The target is the retrovirus-related Pol polyprotein from transposon TNT 1-94 of Triticinae, possibly a single domain of it.

Target sequence: MALRSKLDDIKKLDSSAITYFNKIKVLADTLTSIGRPLSDEEFASYVIKGLDAEYDNLAEAVHNAKPPLPPHELFSRLLFTEQRIEA

Starting nanobody, numbered sequentially like the target: QVQLQESGGGLVQAGSSLRLACAATGSVSSINIMGWYRQAPGKQRGMVAIITDGGNTFYADSVKGRFTISRDNAKNTVYLQMNSLKPEDTATYYCHAILERRVGGVSLFFEYWGQGTQVTVSS

Modelled complex:
């Protein structure tokens, strides 16, 4: 699906956590509007996939979360990790 | 529109305490993160402390053990208790908040900054 391919291409790189997360939310909400919503696990996977190696500890924590983190909590953890890295 | 109002800054002697407060007002629906940043002349703005809506906190190493962040979610207000103040803590302190807002049917995150409050610590 073209929207999932676009999700695969989004990378955080030097953008802020807010900018990066919002790009993914726009595409995820588009999928919901056409009747193909992402699960929390799928959404989290796209968020983690676009992160570089400095986020590997976050990626492991997100992968092991049970139940999968809802987007609101995932954002908080992404932002905390960004702040820790930039310190 | 959302506004952040800081209060509690001032001029104090080293070893003193101050308590900063920051209230978010306006079209506030859900605040994800609130925090305090500071900037001394000639320096970059740096994180002092942040707190999530669930109460998790993170502090800069330079303030650990001396500063405590707290929030009152009902009042959309964050506090910074600053104990054992040092001249090195002299800075403009800025309130920071990240809110979730709906735009065109999409729930997005936006950041907001206060105007800043001066804290001056003399020896």
């Amino acid at each position: 699906m073209a929207l999932r391919s676009k999700l695969d291409d989004i990378k955080k790189l030097d953008s802020s956590a807010i900018t990066y997360f919002n790009k993914i939310k726009v595409l995820a909400d588009t999928l919901t509007s056409i009747g193909r919503p992402l699960s929390d696990e799928e959404f989290a996977s796209y968020v983690i996939k676009g992160l570089d190696a400095e986020y590997d500890n976050l990626a492991e924590a997100v992968h092991n979360a049970k139940p999968p983190l809802p987007p609101h909590e995932l954002f908080s953890r992404l932002l905390f990790t960004e702040q820790r890295i930039e310190a | 529109q959302v506004q952040l109002q800081e209060s509690g800054g001032g001029l104090v002697q080293a070893g003193s305490s101050l308590r900063l407060a920051c209230a978010a007002t306006g079209s506030v629906s859900s605040i994800n993160i609130m925090g305090w940043y500071r900037q001394a002349p000639g320096k970059q703005r740096g994180m002092v402390a942040i707190i999530t809506d669930g109460g998790n906190t993170f502090y800069a190493d330079s303030v650990k053990g001396r500063f405590t962040i707290s929030r009152d979610n009902a009042k959309n207000t964050v506090y910074l208790q600053m104990n054992s103040l040092k001249p090195e803590d002299t800075a403009t302190y800025y309130c920071h908040a990240i809110l979730e807002r709906r735009v065109g049917g999409v729930s997005l995150f936006f950041e907001y900054w206060g105007q800043g409050t001066q804290v001056t610590v003399s020896s």

All structures and binding effects here are computed predictions, not measurements.

Assuming the binder acquires I98->L, the complex is predicted to be less stable. In CDR3, I98 sits against the target's I18, F75 and L79, while the leucine design cannot be placed reliably. Both side chains are equally large and hydrophobic, so shape probably matters here.

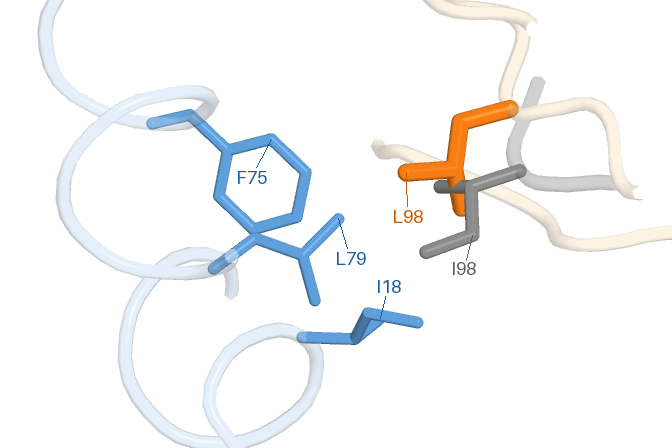
I98->L beside target I18, F75 and L79, with the old side chain gray, the new one orange and target residues blue. In every panel, a dashed line is a polar contact in that particular model; the text goes by what most predictions agree on, which may be fewer bonds.

The predicted outcome of N32->V is a large loss of binding. N32, in CDR1, rests against the target's H72. The valine design has no dependable pose, so its contacts cannot tell us why.

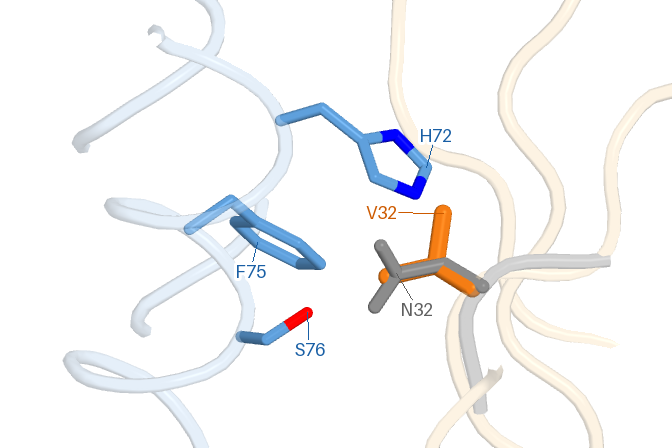
N32->V overlaid on the earlier pose, near target H72, F75 and S76.

Model output for L108->N/F109->M: impaired binding. In CDR3, L108 covers the target's N22, while F109 lies against F21, K25 and F75 and hydrogen-bonds to N22 through its backbone. The new pose is uncertain. Losing either the leucine's hydrophobic surface or the rigid ring could be responsible.

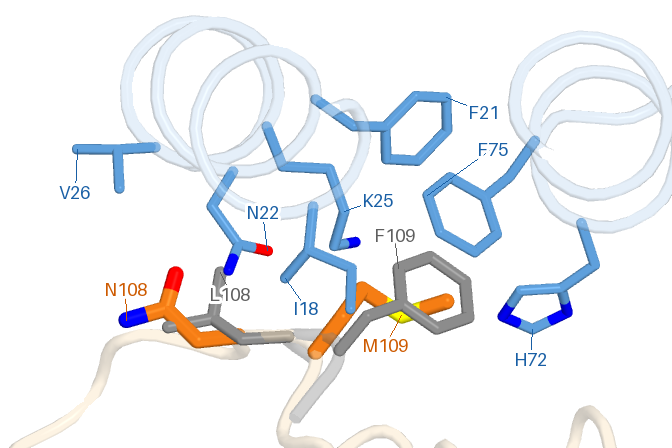
L108->N/F109->M near target F21, N22, K25 and F75.

With N32->V/E111->H, the complex is expected to be much less stable. The original residues touch the target's H72 and I18, respectively, and no convincing pose survives. Since N32->V alone does similar damage, we learn little about histidine at 111.

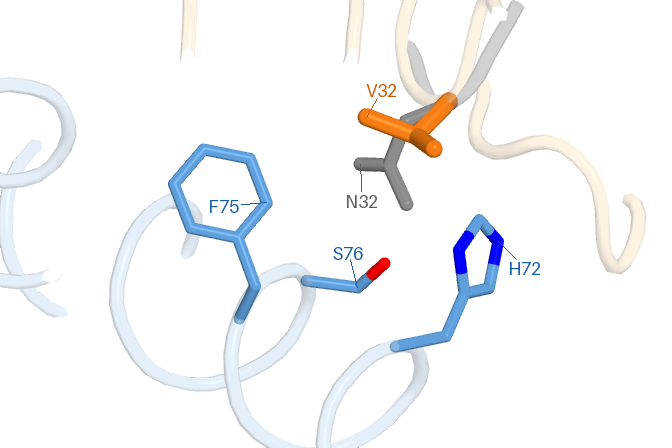
N32->V overlaid on the earlier pose, by target H72, F75 and S76.

F58->W/G105->K brings a large predicted loss of binding. F58, in CDR2, leans on the target's F80, and G105, in CDR3, only grazes D29. Tryptophan may be too bulky, or the loop may need glycine's flexibility, but without a trustworthy pose the effects stay entangled.

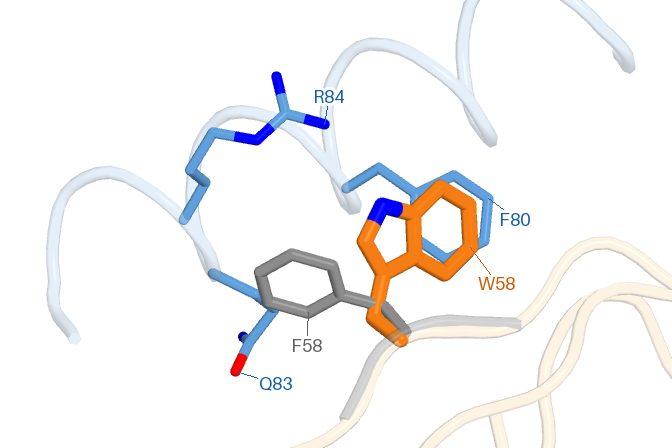
F58->W overlaid on the earlier pose, near target F80, Q83 and R84.

For F109->N, the model gives severely impaired binding and no settled pose. A small polar amide presumably cannot replace the ring's contact with the target's F21, F75 and the aliphatic stem of K25.

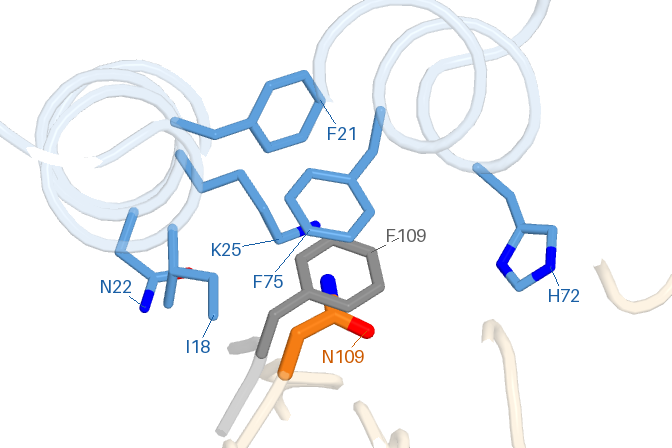
F109->N overlaid on the earlier pose, among target F21, N22, K25 and F75.

If the binder takes I98->R, the predicted complex is far less stable, and its arrangement is unclear. A long, charged side chain is probably a poor match for the greasy patch formed by the target's I18, F75 and L79.

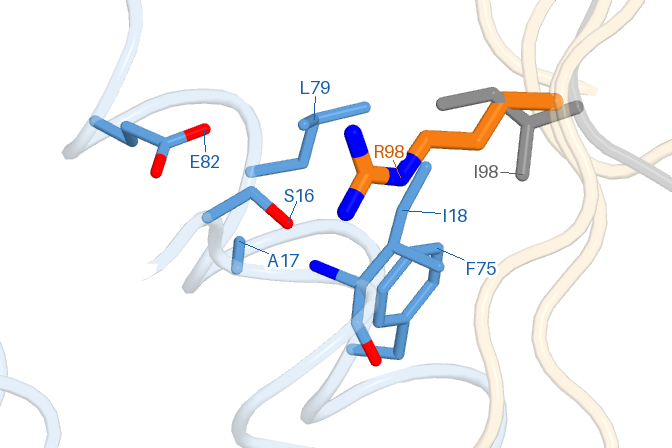
I98->R overlaid on the earlier pose, facing target I18, F75 and L79.

The computed outcome of F109->Y is a large gain in binding. Tyrosine keeps the phenylalanine's contacts, also reaches the target's I18 and H72, and hydrogen-bonds to the H72 backbone. The added hydroxyl plausibly anchors a ring that already fits. Elsewhere, binder T52 gains a hydrogen bond to target E73, although binder D53 comes close to that like charge, and binder I33 and I98 lose touch with L79 and I18, respectively. This design becomes the baseline.

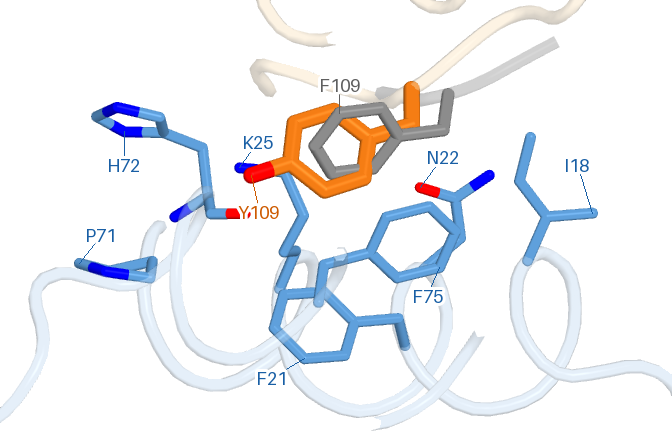
F109->Y among target I18, F21, N22, K25, H72 and F75.

Model output for L108->F/F110->Q: much weaker binding than the new baseline. Residue 108 moves from the target's N22 to T19, and residue 110 loses its faint contact with I18. The whole pose shifts, breaking the hydrogen bonds from binder T52 and N56 to target E73. Either mutation could drive that movement.

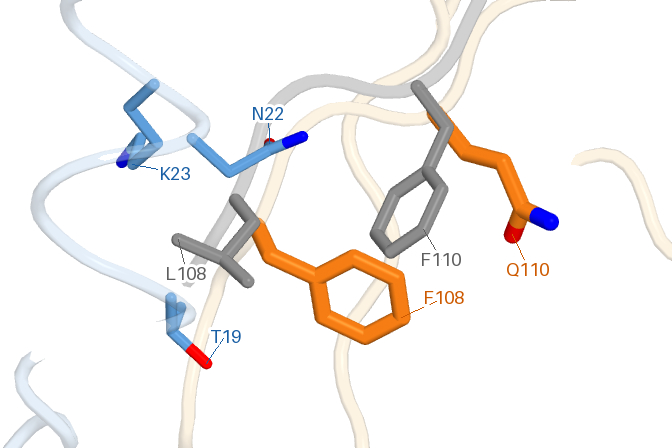
L108->F/F110->Q near target T19, N22 and K23, with the old binder overlaid on the new pose.

Given E100->D/S107->Q, the complex should be much less stable, according to the prediction. In CDR3, E100 forms a salt bridge with the target's K25, and the S107 backbone hydrogen-bonds to K25 and D29. Aspartate might fall short of the lysine, or glutamine might disturb the loop, but the pose is too uncertain to say.

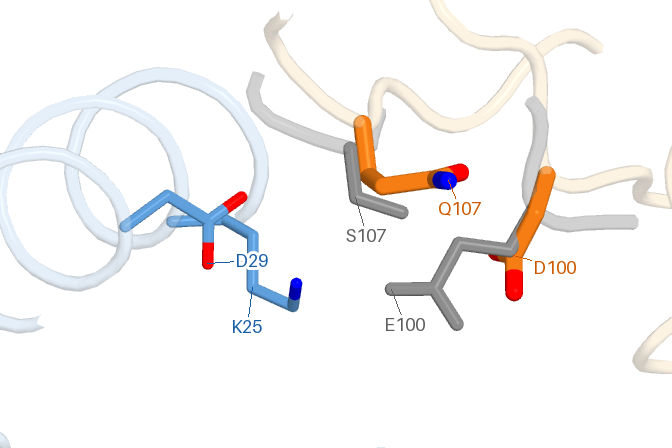
E100->D/S107->Q beside target K25 and D29.

The predicted result of N32->T/V106->N is a steep loss of binding. In the baseline, N32 only brushes the target's H72, and V106 rests against D29. The new design finds no reliable placement, and neither mutation can be singled out.

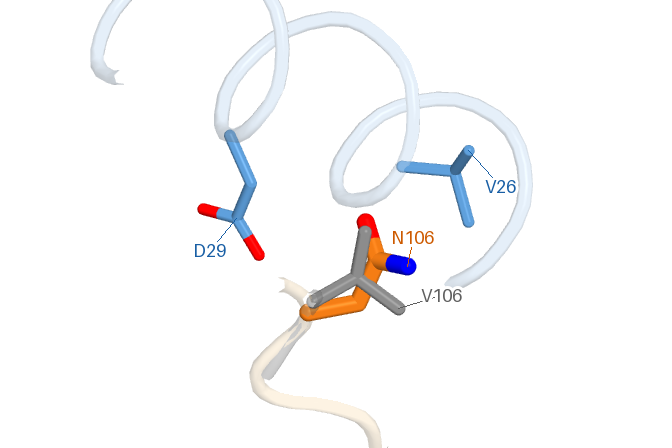
V106->N beside target V26 and D29.

For S30->R, the model reports essentially unaltered binding. Neither serine nor arginine at this CDR1 position makes lasting contact with the target, which probably explains the tolerance despite some reshuffled contacts elsewhere. The baseline keeps serine.

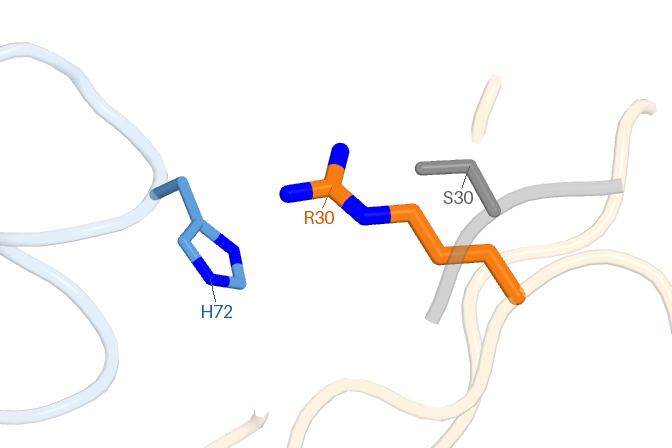
S30->R, shown with target H72.

Assuming the binder acquires I98->M, the complex is predicted to be far less stable. The baseline's isoleucine touches the target's F75, and methionine touches both F75 and I18, so the contacts do not explain the loss. Together with the leucine result, this suggests a need for isoleucine's rigid, beta-branched shape.

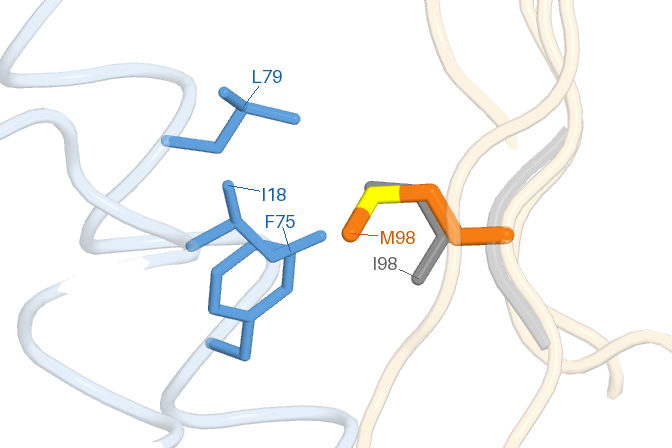
I98->M against target I18, F75 and L79.

The outcome of G54->F/E100->H is a large computed loss of binding. In CDR2, G54 skims the target's E73, whereas phenylalanine settles against H72. Histidine at 100 gives up the salt bridge to target K25 without finding a steady partner, and binder T52 and N56 lose their hydrogen bonds to E73. The new ring contact apparently does not compensate, though the blame cannot be divided.

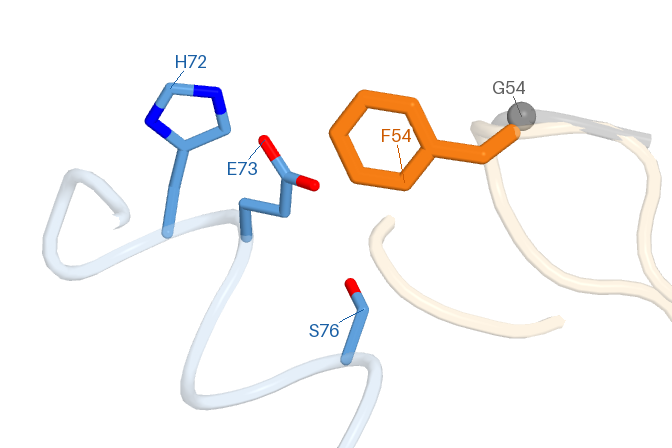
G54->F near target H72, E73 and S76, with the old binder overlaid on the new pose.

Model output for F58->L: improved binding. Phenylalanine lies across the target's S76, R77 and F80, while leucine contacts F80 and R84. Binder I33 and I98 regain L79 and I18, and binder M47 leaves F80. Binder T52 trades its hydrogen bond to E73 for contact with F80, and D53 escapes the like charge of E73. The smaller side chain seems to let the binder seat better along this helix. The baseline now carries F58->L/F109->Y.

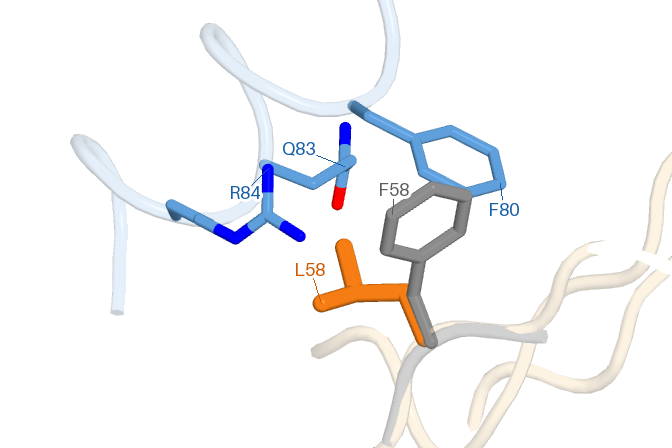
F58->L beside target F80, Q83 and R84, with the old binder overlaid on the new pose.

With N32->V/T52->S added, the complex is expected to be more stable. Where asparagine only skirts the target's H72, valine nestles against H72 and F75. Serine keeps the threonine's contact with target F80, which binder I33 now reaches too. Binder E100 exchanges its K25 salt bridge for a hydrogen bond to H72, and Y109 also leaves K25. N32->V is harmful in the starting design, so either the serine or the earlier mutations may change how valine is accommodated. Neither new mutation is tested alone on this background, and both join the baseline.

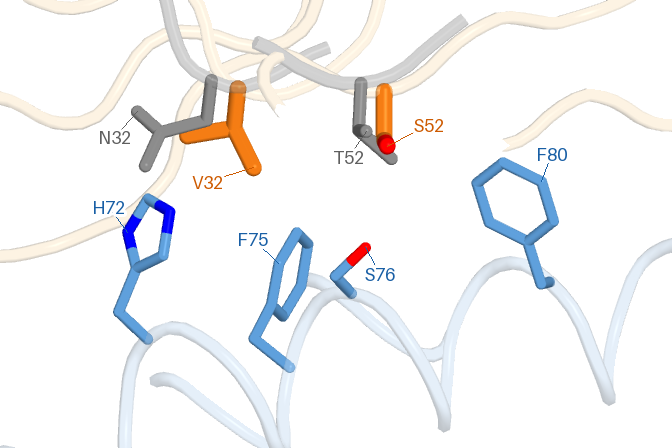
N32->V/T52->S near target H72, F75, S76 and F80.

The predicted outcome of L108->S is a loss of binding. Leucine covers the target's N22, which serine hardly reaches. Binder V106 and S107 pick up contacts with V26 and D29, but E100 loses its hydrogen bond to H72. Leucine's nonpolar bulk probably helps seat this stretch of CDR3.

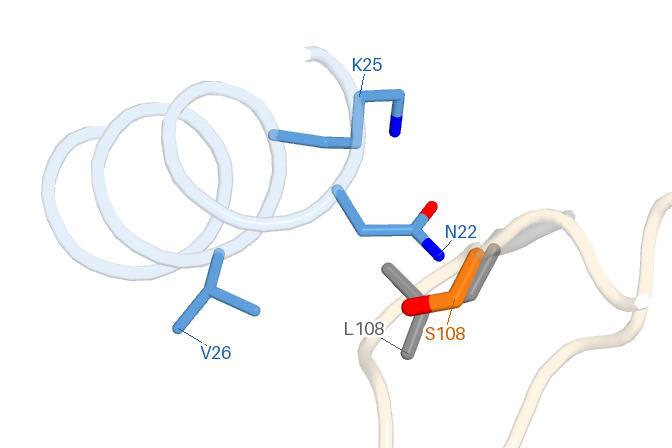
L108->S beside target N22, K25 and V26.

For Y109->E, the model gives sharply impaired binding. Glutamate keeps the backbone hydrogen bond to the target's N22 and the contact with F75, but loses F21. It forms a salt bridge with target K25, as does binder E100, which lets go of H72. Charge pairing appears to be a poor substitute for a ring against this hydrophobic surface.

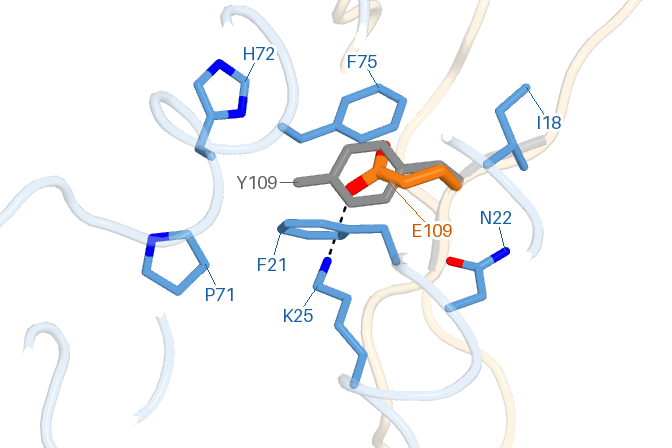
Y109->E among target F21, N22, K25 and F75.

Should the binder acquire Y109->L, the predicted complex is less stable. Like tyrosine, leucine touches the target's F21 and F75 and keeps the backbone bond to N22. Other contacts rearrange: some appear, but binder V32 loses F75, I33 loses F80, and the framework's Y37 loses its hydrogen bond to Q83. Hydrophobicity seems to preserve part of the fit, with the ring needed for the rest.

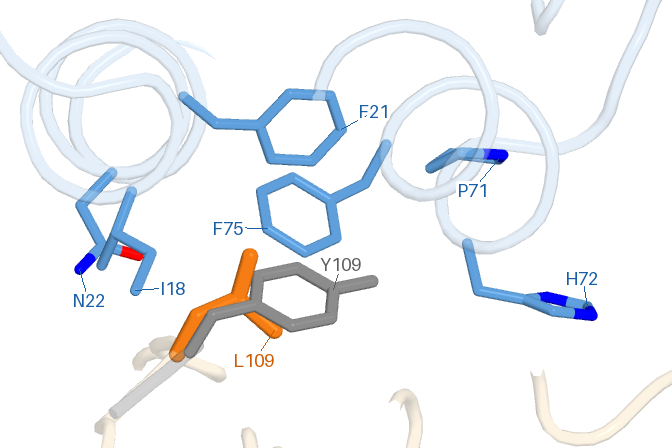
Y109->L among target F21, N22, H72 and F75.

The best design overall carries N32->V/T52->S/F58->L/F109->Y. It is predicted to bind far better than the starting nanobody, with a confidently modelled interface.

Final sequence: QVQLQESGGGLVQAGSSLRLACAATGSVSSIVIMGWYRQAPGKQRGMVAIISDGGNTLYADSVKGRFTISRDNAKNTVYLQMNSLKPEDTATYYCHAILERRVGGVSLYFEYWGQGTQVTVSS

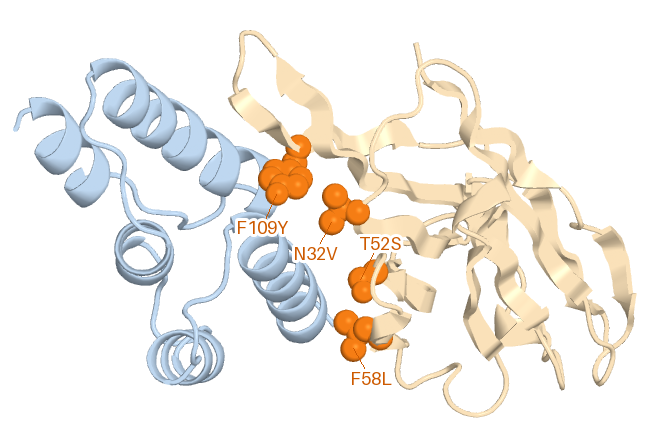
The final complex, with the target pale blue, the binder pale orange and the mutated side chains as orange spheres.

On this helical surface, the predictions favor closely fitted hydrophobic side chains. The binder needs an aromatic ring at 109 against the target's F21 and F75, preferably tyrosine, although its bond to the H72 backbone is absent from the final model. Position 98 wants isoleucine against target I18, F75 and L79, and 108 wants leucine over N22. Around target F80, leucine at 58 is preferred to phenylalanine, alongside binder I33, I50 and N56. Valine at 32, against target H72 and F75, is supported only together with serine at 52 in the improved background.

The final model also has hydrogen bonds from binder Y37 to target Q83, from D53 and E100 to H72, and from the backbones of 107 and 109 to K25 and N22, though their individual worth is untested. The predictions argue against charged or small polar residues at 109, serine at 108, and arginine or even similar hydrophobic residues at 98. Nor do they reward a new contact or salt bridge that comes at the expense of the existing fit.